# Supplementary note: sequence variants of a 65-residue minibinder against a YggN family protein

The target is a YggN family protein from Xanthomonadaceae.

Target sequence: MNRKHIAALLLALSPLAAQASVHSEVASDLDQARQEVRTEMAQERAKLDSENLSLDGLHFGKDDKRESAKRESRPKGEITPRGDLLVDGKAVVVDAAQRRQLLDYRTQVIGIAKTGIDAGEHAAMVAIDLTNVSLFRLIVGGMTGSLERRVEASVKRDIEPAVLQICRQLPQLRDSQQALATSVPEFRPYATLDDDDVADCESDIRNDLATR

Starting binder sequence: MKIFFKSELKYFFAFIQLLAKGGSIEELQKELDKFEEEYEDDDDGNPFFKIFHKTAQKILDILEQ

Folding the sequences together gives this model.
Amino acid sequence: MNRKHIAALLLALSPLAAQASVHSEVASDLDQARQEVRTEMAQERAKLDSENLSLDGLHFGKDDKRESAKRESRPKGEITPRGDLLVDGKAVVVDAAQRRQLLDYRTQVIGIAKTGIDAGEHAAMVAIDLTNVSLFRLIVGGMTGSLERRVEASVKRDIEPAVLQICRQLPQLRDSQQALATSVPEFRPYATLDDDDVADCESDIRNDLATR
Amino acid sequence: MKIFFKSELKYFFAFIQLLAKGGSIEELQKELDKFEEEYEDDDDGNPFFKIFHKTAQKILDILEQ
Repeated sequence: MNRKHIAALLLALSPLAAQASVHSEVASDLDQARQEVRTEMAQERAKLDSENLSLDGLHFGKDDKRESAKRESRPKGEITPRGDLLVDGKAVVVDAAQRRQLLDYRTQVIGIAKTGIDAGEHAAMVAIDLTNVSLFRLIVGGMTGSLERRVEASVKRDIEPAVLQICRQLPQLRDSQQALATSVPEFRPYATLDDDDVADCESDIRNDLATR
Repeated sequence: MKIFFKSELKYFFAFIQLLAKGGSIEELQKELDKFEEEYEDDDDGNPFFKIFHKTAQKILDILEQ
């Protein structure tokens, strides 16, 4: 008689073993989901340091068809890790001061992007953690308000401060875009951050993260 | 690579809130469908869509057990 057959039979006959088997399977699936989140976000962080920064990936505020058409009509813009500006893959001639400005701008954007990736990772972890607690709802009952407060606490602790920090960097980023557009004319199509994007950022985020 | 994720977070947070309120599998699937419709044409340069979608789908798979 196969030991696998005996073990499966014992699990099927025990209510405590059946509950432990379900918890173990769910816990394993949740751990796999957490590991996938960590692995993929680590890969994205590493890409930021080593890959060209795409200037087409920076869109602020509205993401409607009009803004999408404007982005598609622009030549592809990139800043390399060495501070080269590429327009449709061709390097723009820049001097040492212009290259320094391009590198500084790249550093500012990468810092914002890494903060965003960290916030996104935390949001995914909140959702994964809620899945385990949601499965207890049938047993305990009346925990809905407790879960909503837990979500609010996680957002206020880990997500909202990071996104508000991004908003507070937008005035400096806008100034860097304008200075770079003046210094490097080929950058001007990518200097798209306007005063409304900056002014509305914090209120838009608070509205989007409200628990109502 | 997409750097600002404000709208992706808005959609995913709606999913999180619904999960916290005890939303049904059908309601959760409806929220995931809205997210897919909004971002289905994004290239693989949108890590926020990629990870939020994969996470939400995994959660639904677990809840349907």

All structures and binding effects described here are computed, not measured, and may be wrong.

## 1. F12M/G22F

The first variant changes two binder positions of the starting sequence, which is the first parent sequence. F12, on helix 1, packs against the target's helical alanines A123, A124 and A127. G22, in the loop after that helix, only grazes target R137. With both mutations, the variant is predicted to bind worse, so the parent sequence stays as it is. M12 now reaches only A123, while F22 lies against R137. The whole pose also shifts: binder F4 loses target F60 and I166, and K6 loses I205. The lost contacts around F4 probably outweigh the new one at R137, but the pair cannot show which mutation is responsible.

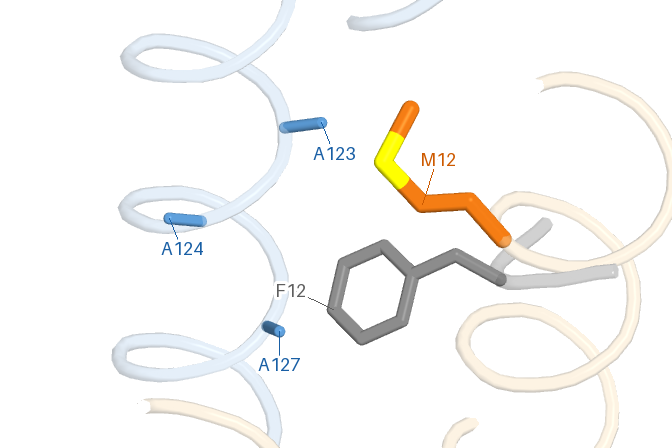
Close-up of F12M near target A123, A124 and A127, with the old side chain in gray, the new one in orange and the target's residues in blue. In every panel, a dashed line is a polar contact in that particular model; some don't hold up in repeat predictions, and the text doesn't count them.

## 2. M1P/G22Q

M1, at the start of the binder, packs on target L48, and G22 again sits at the edge of R137. This variant replaces them with proline and glutamine. Predicted affinity is essentially unchanged, and the mutations are not carried forward. P1 keeps the contact with L48, and Q22 now packs on R137. Elsewhere, binder K58 gains a salt bridge with target E36, while A20 loses its backbone hydrogen bond to R137, K2 no longer packs on H59, and F12 loses A127. The likeliest reading is that these gains and losses roughly cancel.

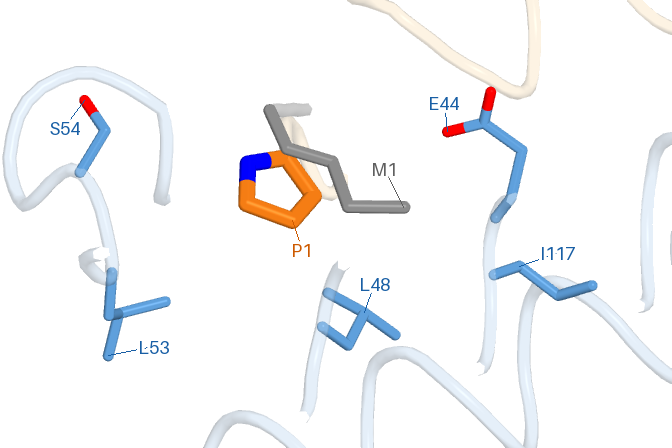
Close-up of M1P, with target E44, L48, L53, S54 and I117 drawn.

## 3. K2E/L9F

In the parent sequence, K2 lies in the binder's first loop, where it hydrogen-bonds to target H59 and packs on it. L9, on helix 1, rests on L209 near the target's C-terminus. The variant puts glutamate at 2 and phenylalanine at 9, and the modelled interface improves. Both mutations are carried forward, giving a new parent sequence. E2 has no lasting contact with the target, but F9 turns to a different patch, packing on A119, G120 and V163. F4 picks up H59 and gives up I166. The larger aromatic ring at 9 probably covers more of the nonpolar surface beside those small residues, although K2E was changed at the same time.

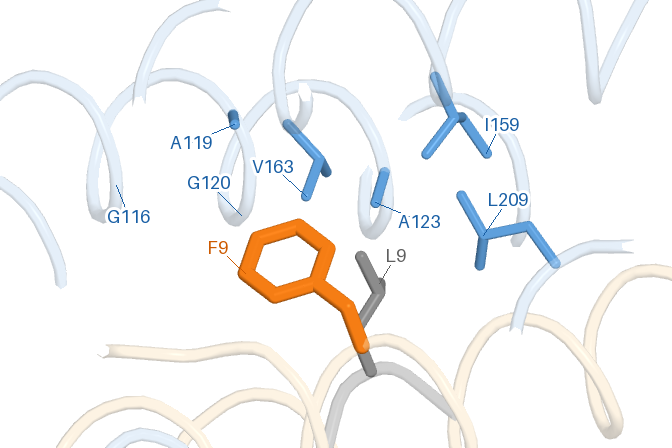
Close-up of L9F, with target G116, A119, G120, A123, I159, V163 and L209 drawn.

## 4. I3V/F9H

I3, in the first loop, now packs on target F60, and F9 covers A119, G120 and V163. Valine and histidine take their places. Together they are expected to hurt binding, and the parent sequence is kept. V3 is well placed: its backbone hydrogen-bonds with the backbone of G57 and H59, and its side chain packs on L58 and A113. H9, however, merely skims A119. Histidine is more polar than phenylalanine and so probably suits this nonpolar patch less well, though the part played by I3V is not isolated.

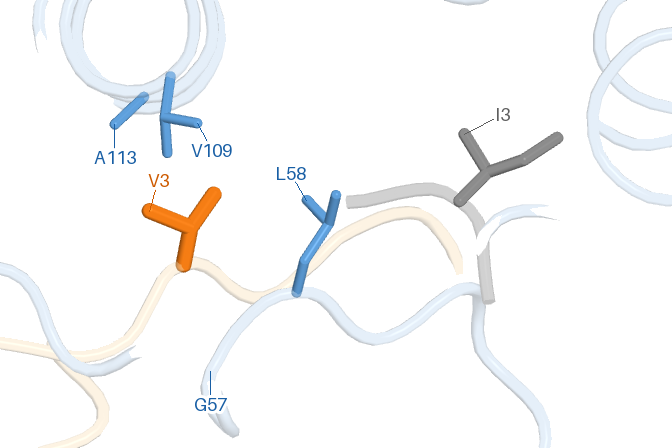
Close-up of I3V, with the old binder laid onto the new pose and target G57, L58, V109 and A113 drawn.

## 5. F48Y/I62L

Both mutations fall on helix 3. F48 packs on target G116 and I117, and I62 packs on D29 and L30. Changing them to tyrosine and leucine leaves predicted binding about level, and the parent sequence does not change. Y48 holds on to G116 and I117, and its side chain adds a hydrogen bond to the backbone of A113. L62 touches the same two residues as before. Each new side chain is close in size to the old one, which may be why so little changes.

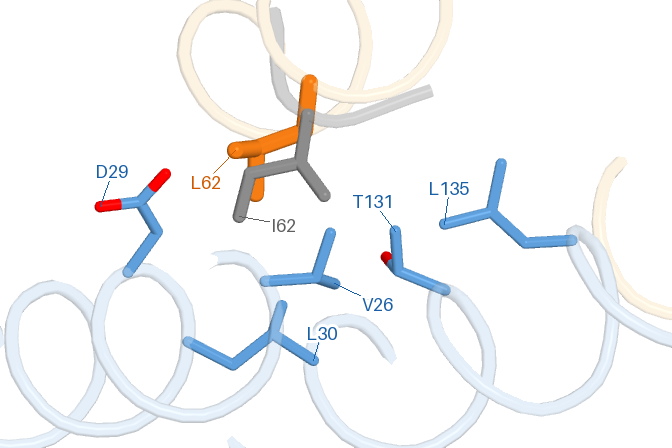
Close-up of I62L, with target V26, D29, L30, T131 and L135 drawn.

## 6. K10L/K58G

K10, on helix 1, packs along target D208, and K58, on helix 3, packs on A33. The variant swaps the first for leucine and the second for glycine. Predicted affinity falls, and neither mutation is kept. L10 still packs on D208, and its backbone gains a hydrogen bond to R212, while G58 has no steady contact with the target. The probable cost is the loss of two positively charged side chains, one of them beside an acidic residue. How much each contributes cannot be told.

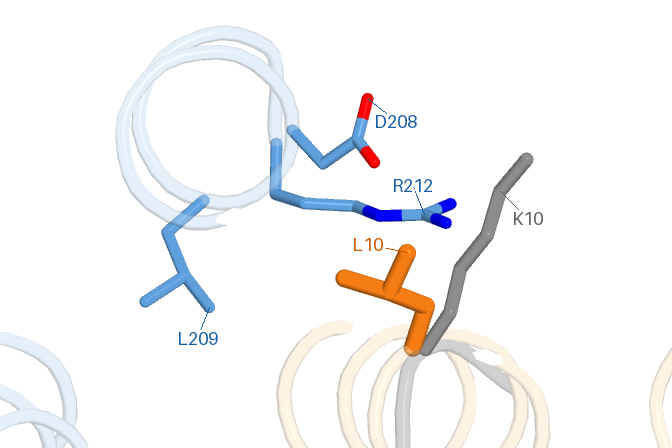
Close-up of K10L, with target D208, L209 and R212 drawn.

## 7. I16Q/P47V

I16, in the middle of helix 1, packs on target A123, A127 and V155. P47, at helix 3, packs on E44. Glutamine replaces the first and valine the second. This variant is predicted to bind better, and it becomes the parent sequence. The side chain of Q16 hydrogen-bonds to the backbone of A123 and still packs on A127, while V47 keeps E44 and adds M41. F5 also gains V163, A20 gains L147 and E148, and F9 loses V163. A plausible reason is that Q16 adds a polar contact without giving up all its packing, but V47 may contribute as well.

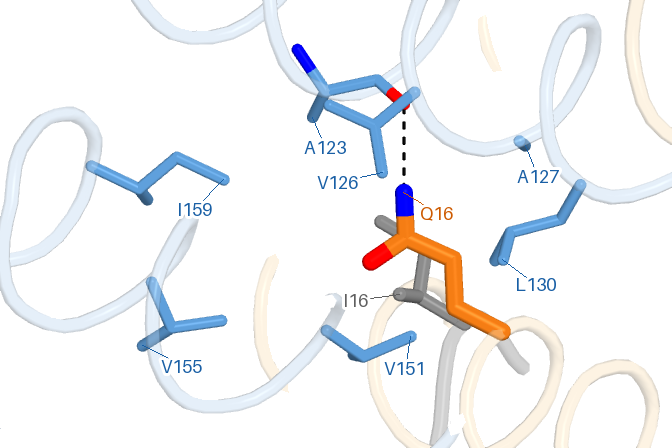
Close-up of I16Q, with target A123, V126, A127, L130, V151, V155 and I159 drawn.

## 8. E2K/F9L

This variant returns two positions to their starting residues. E2 only brushes target G57 and H59, whereas F9 packs on A119, G120 and I159. With lysine and leucine back in place, the modelled interface deteriorates sharply, and the parent sequence stands. K2 packs on H59 again, and L9 swings back to L209. F4 recovers F60 and I166 and I3 gains V109, but F5 loses F60 and I166, and F48 loses G120. Leucine is smaller than phenylalanine and probably leaves the A119/G120 patch poorly covered, though E2K came with it.

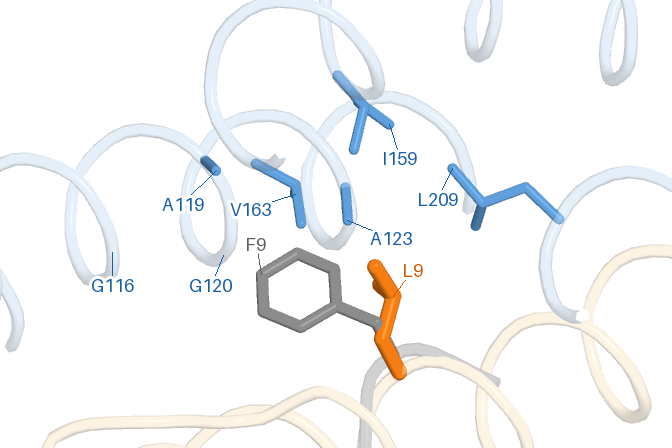
Close-up of F9L, with target G116, A119, G120, A123, I159, V163 and L209 drawn.

## 9. F13I/I51L

F13, on helix 1, packs on target V155, and I51, on helix 3, packs on V37 and M41. They become isoleucine and leucine. The change is expected to help, and both mutations pass into the parent sequence. I13 keeps V155 and adds L209. L51 keeps V37 and M41 and extends to G120 and A124. Binder K50 also no longer sits close to the like-charged target K47. The wider nonpolar contact at both positions is the likely source of the gain, and its split between them is unknown.

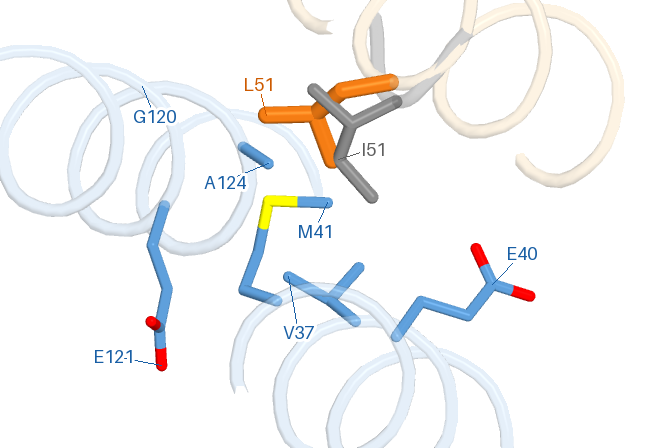
Close-up of I51L, with target V37, E40, M41, G120, E121 and A124 drawn.

## 10. F12M/L19I

F12 still covers target A123, A124 and A127, and L19, further along helix 1, packs on L130. The variant pairs methionine at 12 with isoleucine at 19. Predicted binding barely moves, so the parent sequence is retained. M12 again touches only A123, but I19 reaches A127 as well as L130, Q16 gains V126 and L130, and I59 gains I128. These additions may make up for what M12 gives up. F12M also appeared in the first variant, which fared worse, but there it came with G22F and a shifted pose.

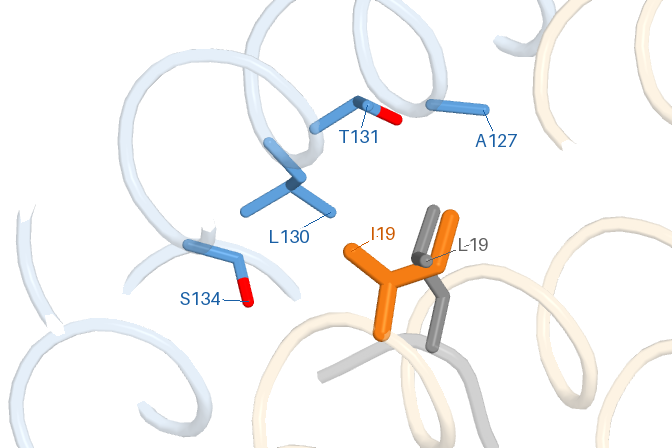
Close-up of L19I, with target A127, L130, T131 and S134 drawn.

## 11. F5Y/G22F

F5, near the start of helix 1, packs on target F60, V163 and I166, and G22 lightly touches R137. Here F5 becomes tyrosine and G22 phenylalanine. The pair is predicted to impair binding severely, and the parent sequence is unchanged. The model does not settle on a trustworthy placement of this binder, so there are no new contacts to interpret. Tyrosine's hydroxyl may be unwelcome among nonpolar residues, but G22F could equally be involved.

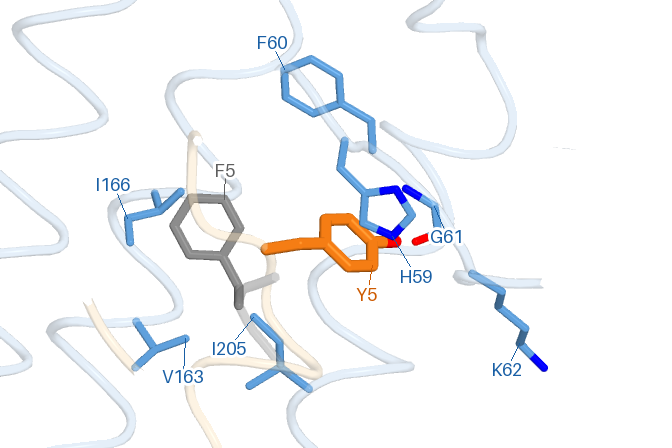
Close-up of F5Y, with target H59, F60, G61, K62, V163, I166 and I205 drawn.

## 12. I3T/G23A

In the current parent sequence, I3 hardly meets target H59, and G23, in the loop after helix 1, has no steady contact. Threonine and alanine replace them. The variant is predicted to bind worse and is set aside. T3 forms a backbone-to-backbone hydrogen bond with H59, and A23 comes only to the edge of S134. F9 gains V163, Q16 gains L130 and L19 gains A127, but F12 loses A127, F52 loses G120, and K50 loses its salt bridge with E44. Nothing at the mutated positions accounts for the decline; the lost charge pair is one possible cause.

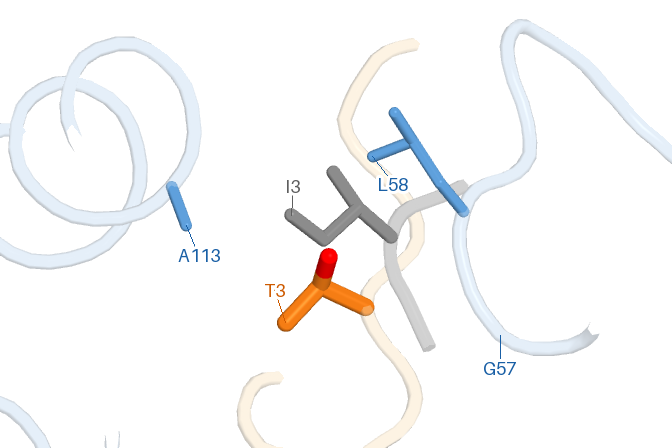
Close-up of I3T, with target G57, L58 and A113 drawn.

## 13. F5Y/F12W

F5 packs on target F60, V163 and I166, and F12 on A123, A124 and A127. Tyrosine and tryptophan are introduced together. Predicted affinity falls steeply, and the parent sequence remains in place. Y5 keeps V163 and I166 but loses F60. W12 keeps all three alanines, and its side chain hydrogen-bonds to the backbone of A123. E2 also gains a hydrogen bond to H59. These contacts hardly explain so large a drop. The added polarity at 5 is a candidate, since F5Y features in both steep declines that include it, each time with a different partner.

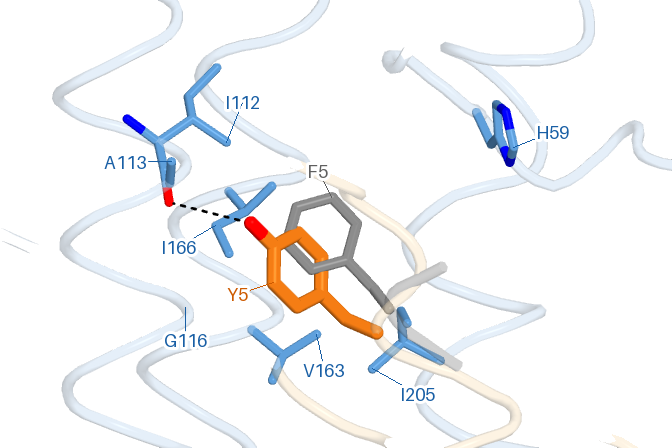
Close-up of F5Y, with target H59, I112, A113, G116, V163, I166 and I205 drawn.

## 14. K58W/I59A

These neighbors sit on helix 3. K58 packs on target A33 and forms a salt bridge with E36, while I59 packs on A127 and T131. Tryptophan and alanine replace them. The modelled interface becomes much worse, and neither mutation is adopted. W58 spreads over L30, A33, I128 and T131, but A59 retains only T131. I62 trades L30 for T131, L63 gains S134, Q16 gains L130, and T55 loses I128. The lost salt bridge and the smaller side chain at 59 probably cost more than the tryptophan returns, in proportions this pair cannot reveal.

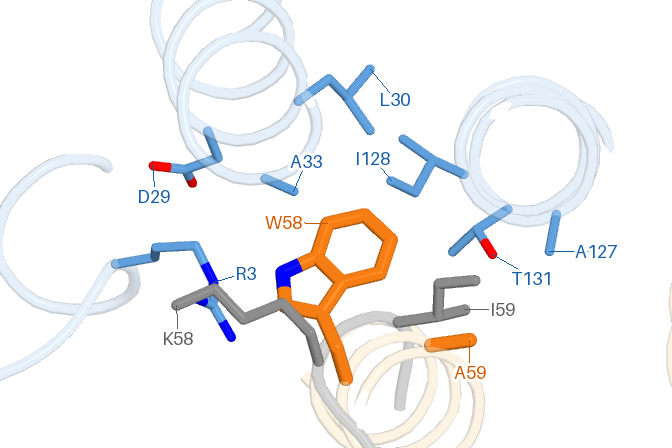
Close-up of K58W and I59A, with target R3, D29, L30, A33, A127, I128 and T131 drawn.

## 15. E2K/I3F

E2 and I3, side by side in the first loop, each make only slight contact with target H59. Lysine and phenylalanine replace them. The variant is predicted to bind about as well as the parent sequence, which is therefore kept. K2 just grazes G57. F3 forms a backbone-to-backbone hydrogen bond with G57 and packs on L58, A113 and G116. The contacts do not show why this extra packing brings no predicted benefit.

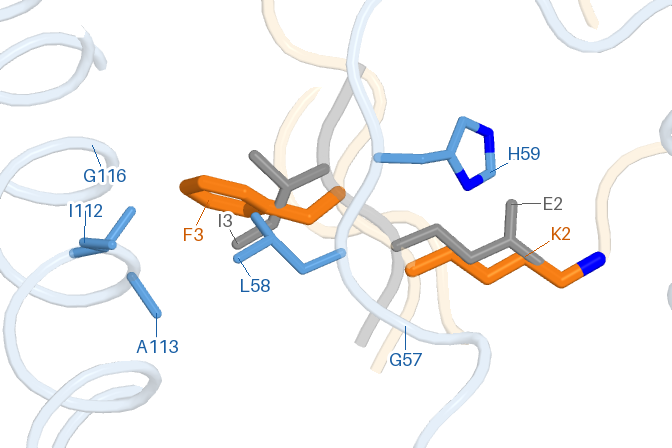
Close-up of I3F and E2K, with target G57, L58, H59, I112, A113 and G116 drawn.

## Final sequence

The overall best is the parent sequence set by F13I/I51L. It differs from the start by K2E, L9F, F13I, I16Q, P47V and I51L, and is predicted to bind far better than the starting sequence.

Final binder sequence: MEIFFKSEFKYFIAFQQLLAKGGSIEELQKELDKFEEEYEDDDDGNVFFKLFHKTAQKILDILEQ

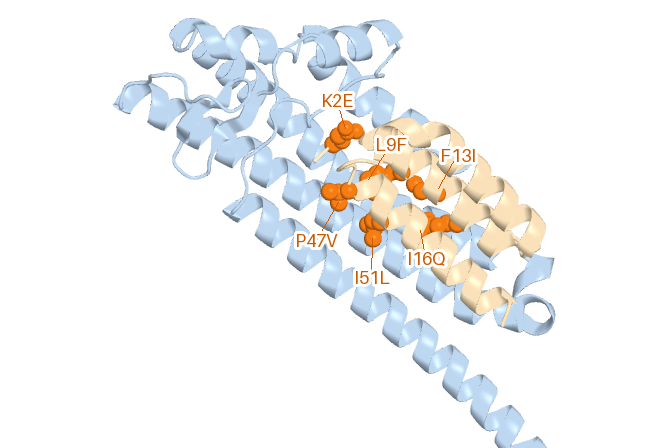
The whole final complex, with the target in pale blue, the binder in pale orange and the side chains that differ from the start shown as orange spheres.

## What this target wants from a binder

The predictions favor a binder that lays two helices, 1 and 3, against a largely nonpolar target surface rich in small residues, with charged contacts around it.

On helix 1, they favor phenylalanine at 9, over A119, G120 and I159: both variants that replace it, with leucine or histidine, fare worse, though never as single mutations. Phenylalanine also looks best at 5, against F60, V163 and I166, where tyrosine accompanies two steep declines. Position 12 faces A123, A124 and A127. Methionine there gives mixed results and tryptophan appears only beside F5Y, so phenylalanine is the safer choice rather than a proven need. Glutamine at 16 and isoleucine at 13 each arrive in an improved pair.

On helix 3, leucine at 51 suits V37, M41, G120 and A124, and valine at 47 suits M41 and E44, again with credit shared. Positions 48 and 62 tolerate exchange between similar side chains. An isoleucine at 59 and a lysine at 58 are worth keeping, the latter for its salt bridge with E36: both variants that lose K58 are predicted to be worse. K6, K50 and K54 similarly pair with D204, E44 and E40, though none of them was mutated.

What to avoid is polarity at 5 or 9, and giving up lysines that face the target's acidic residues. The first loop and G22 offer less: new contacts there never coincide with a clear predicted gain, except where K2E accompanies L9F. More contact alone is therefore a poor guide.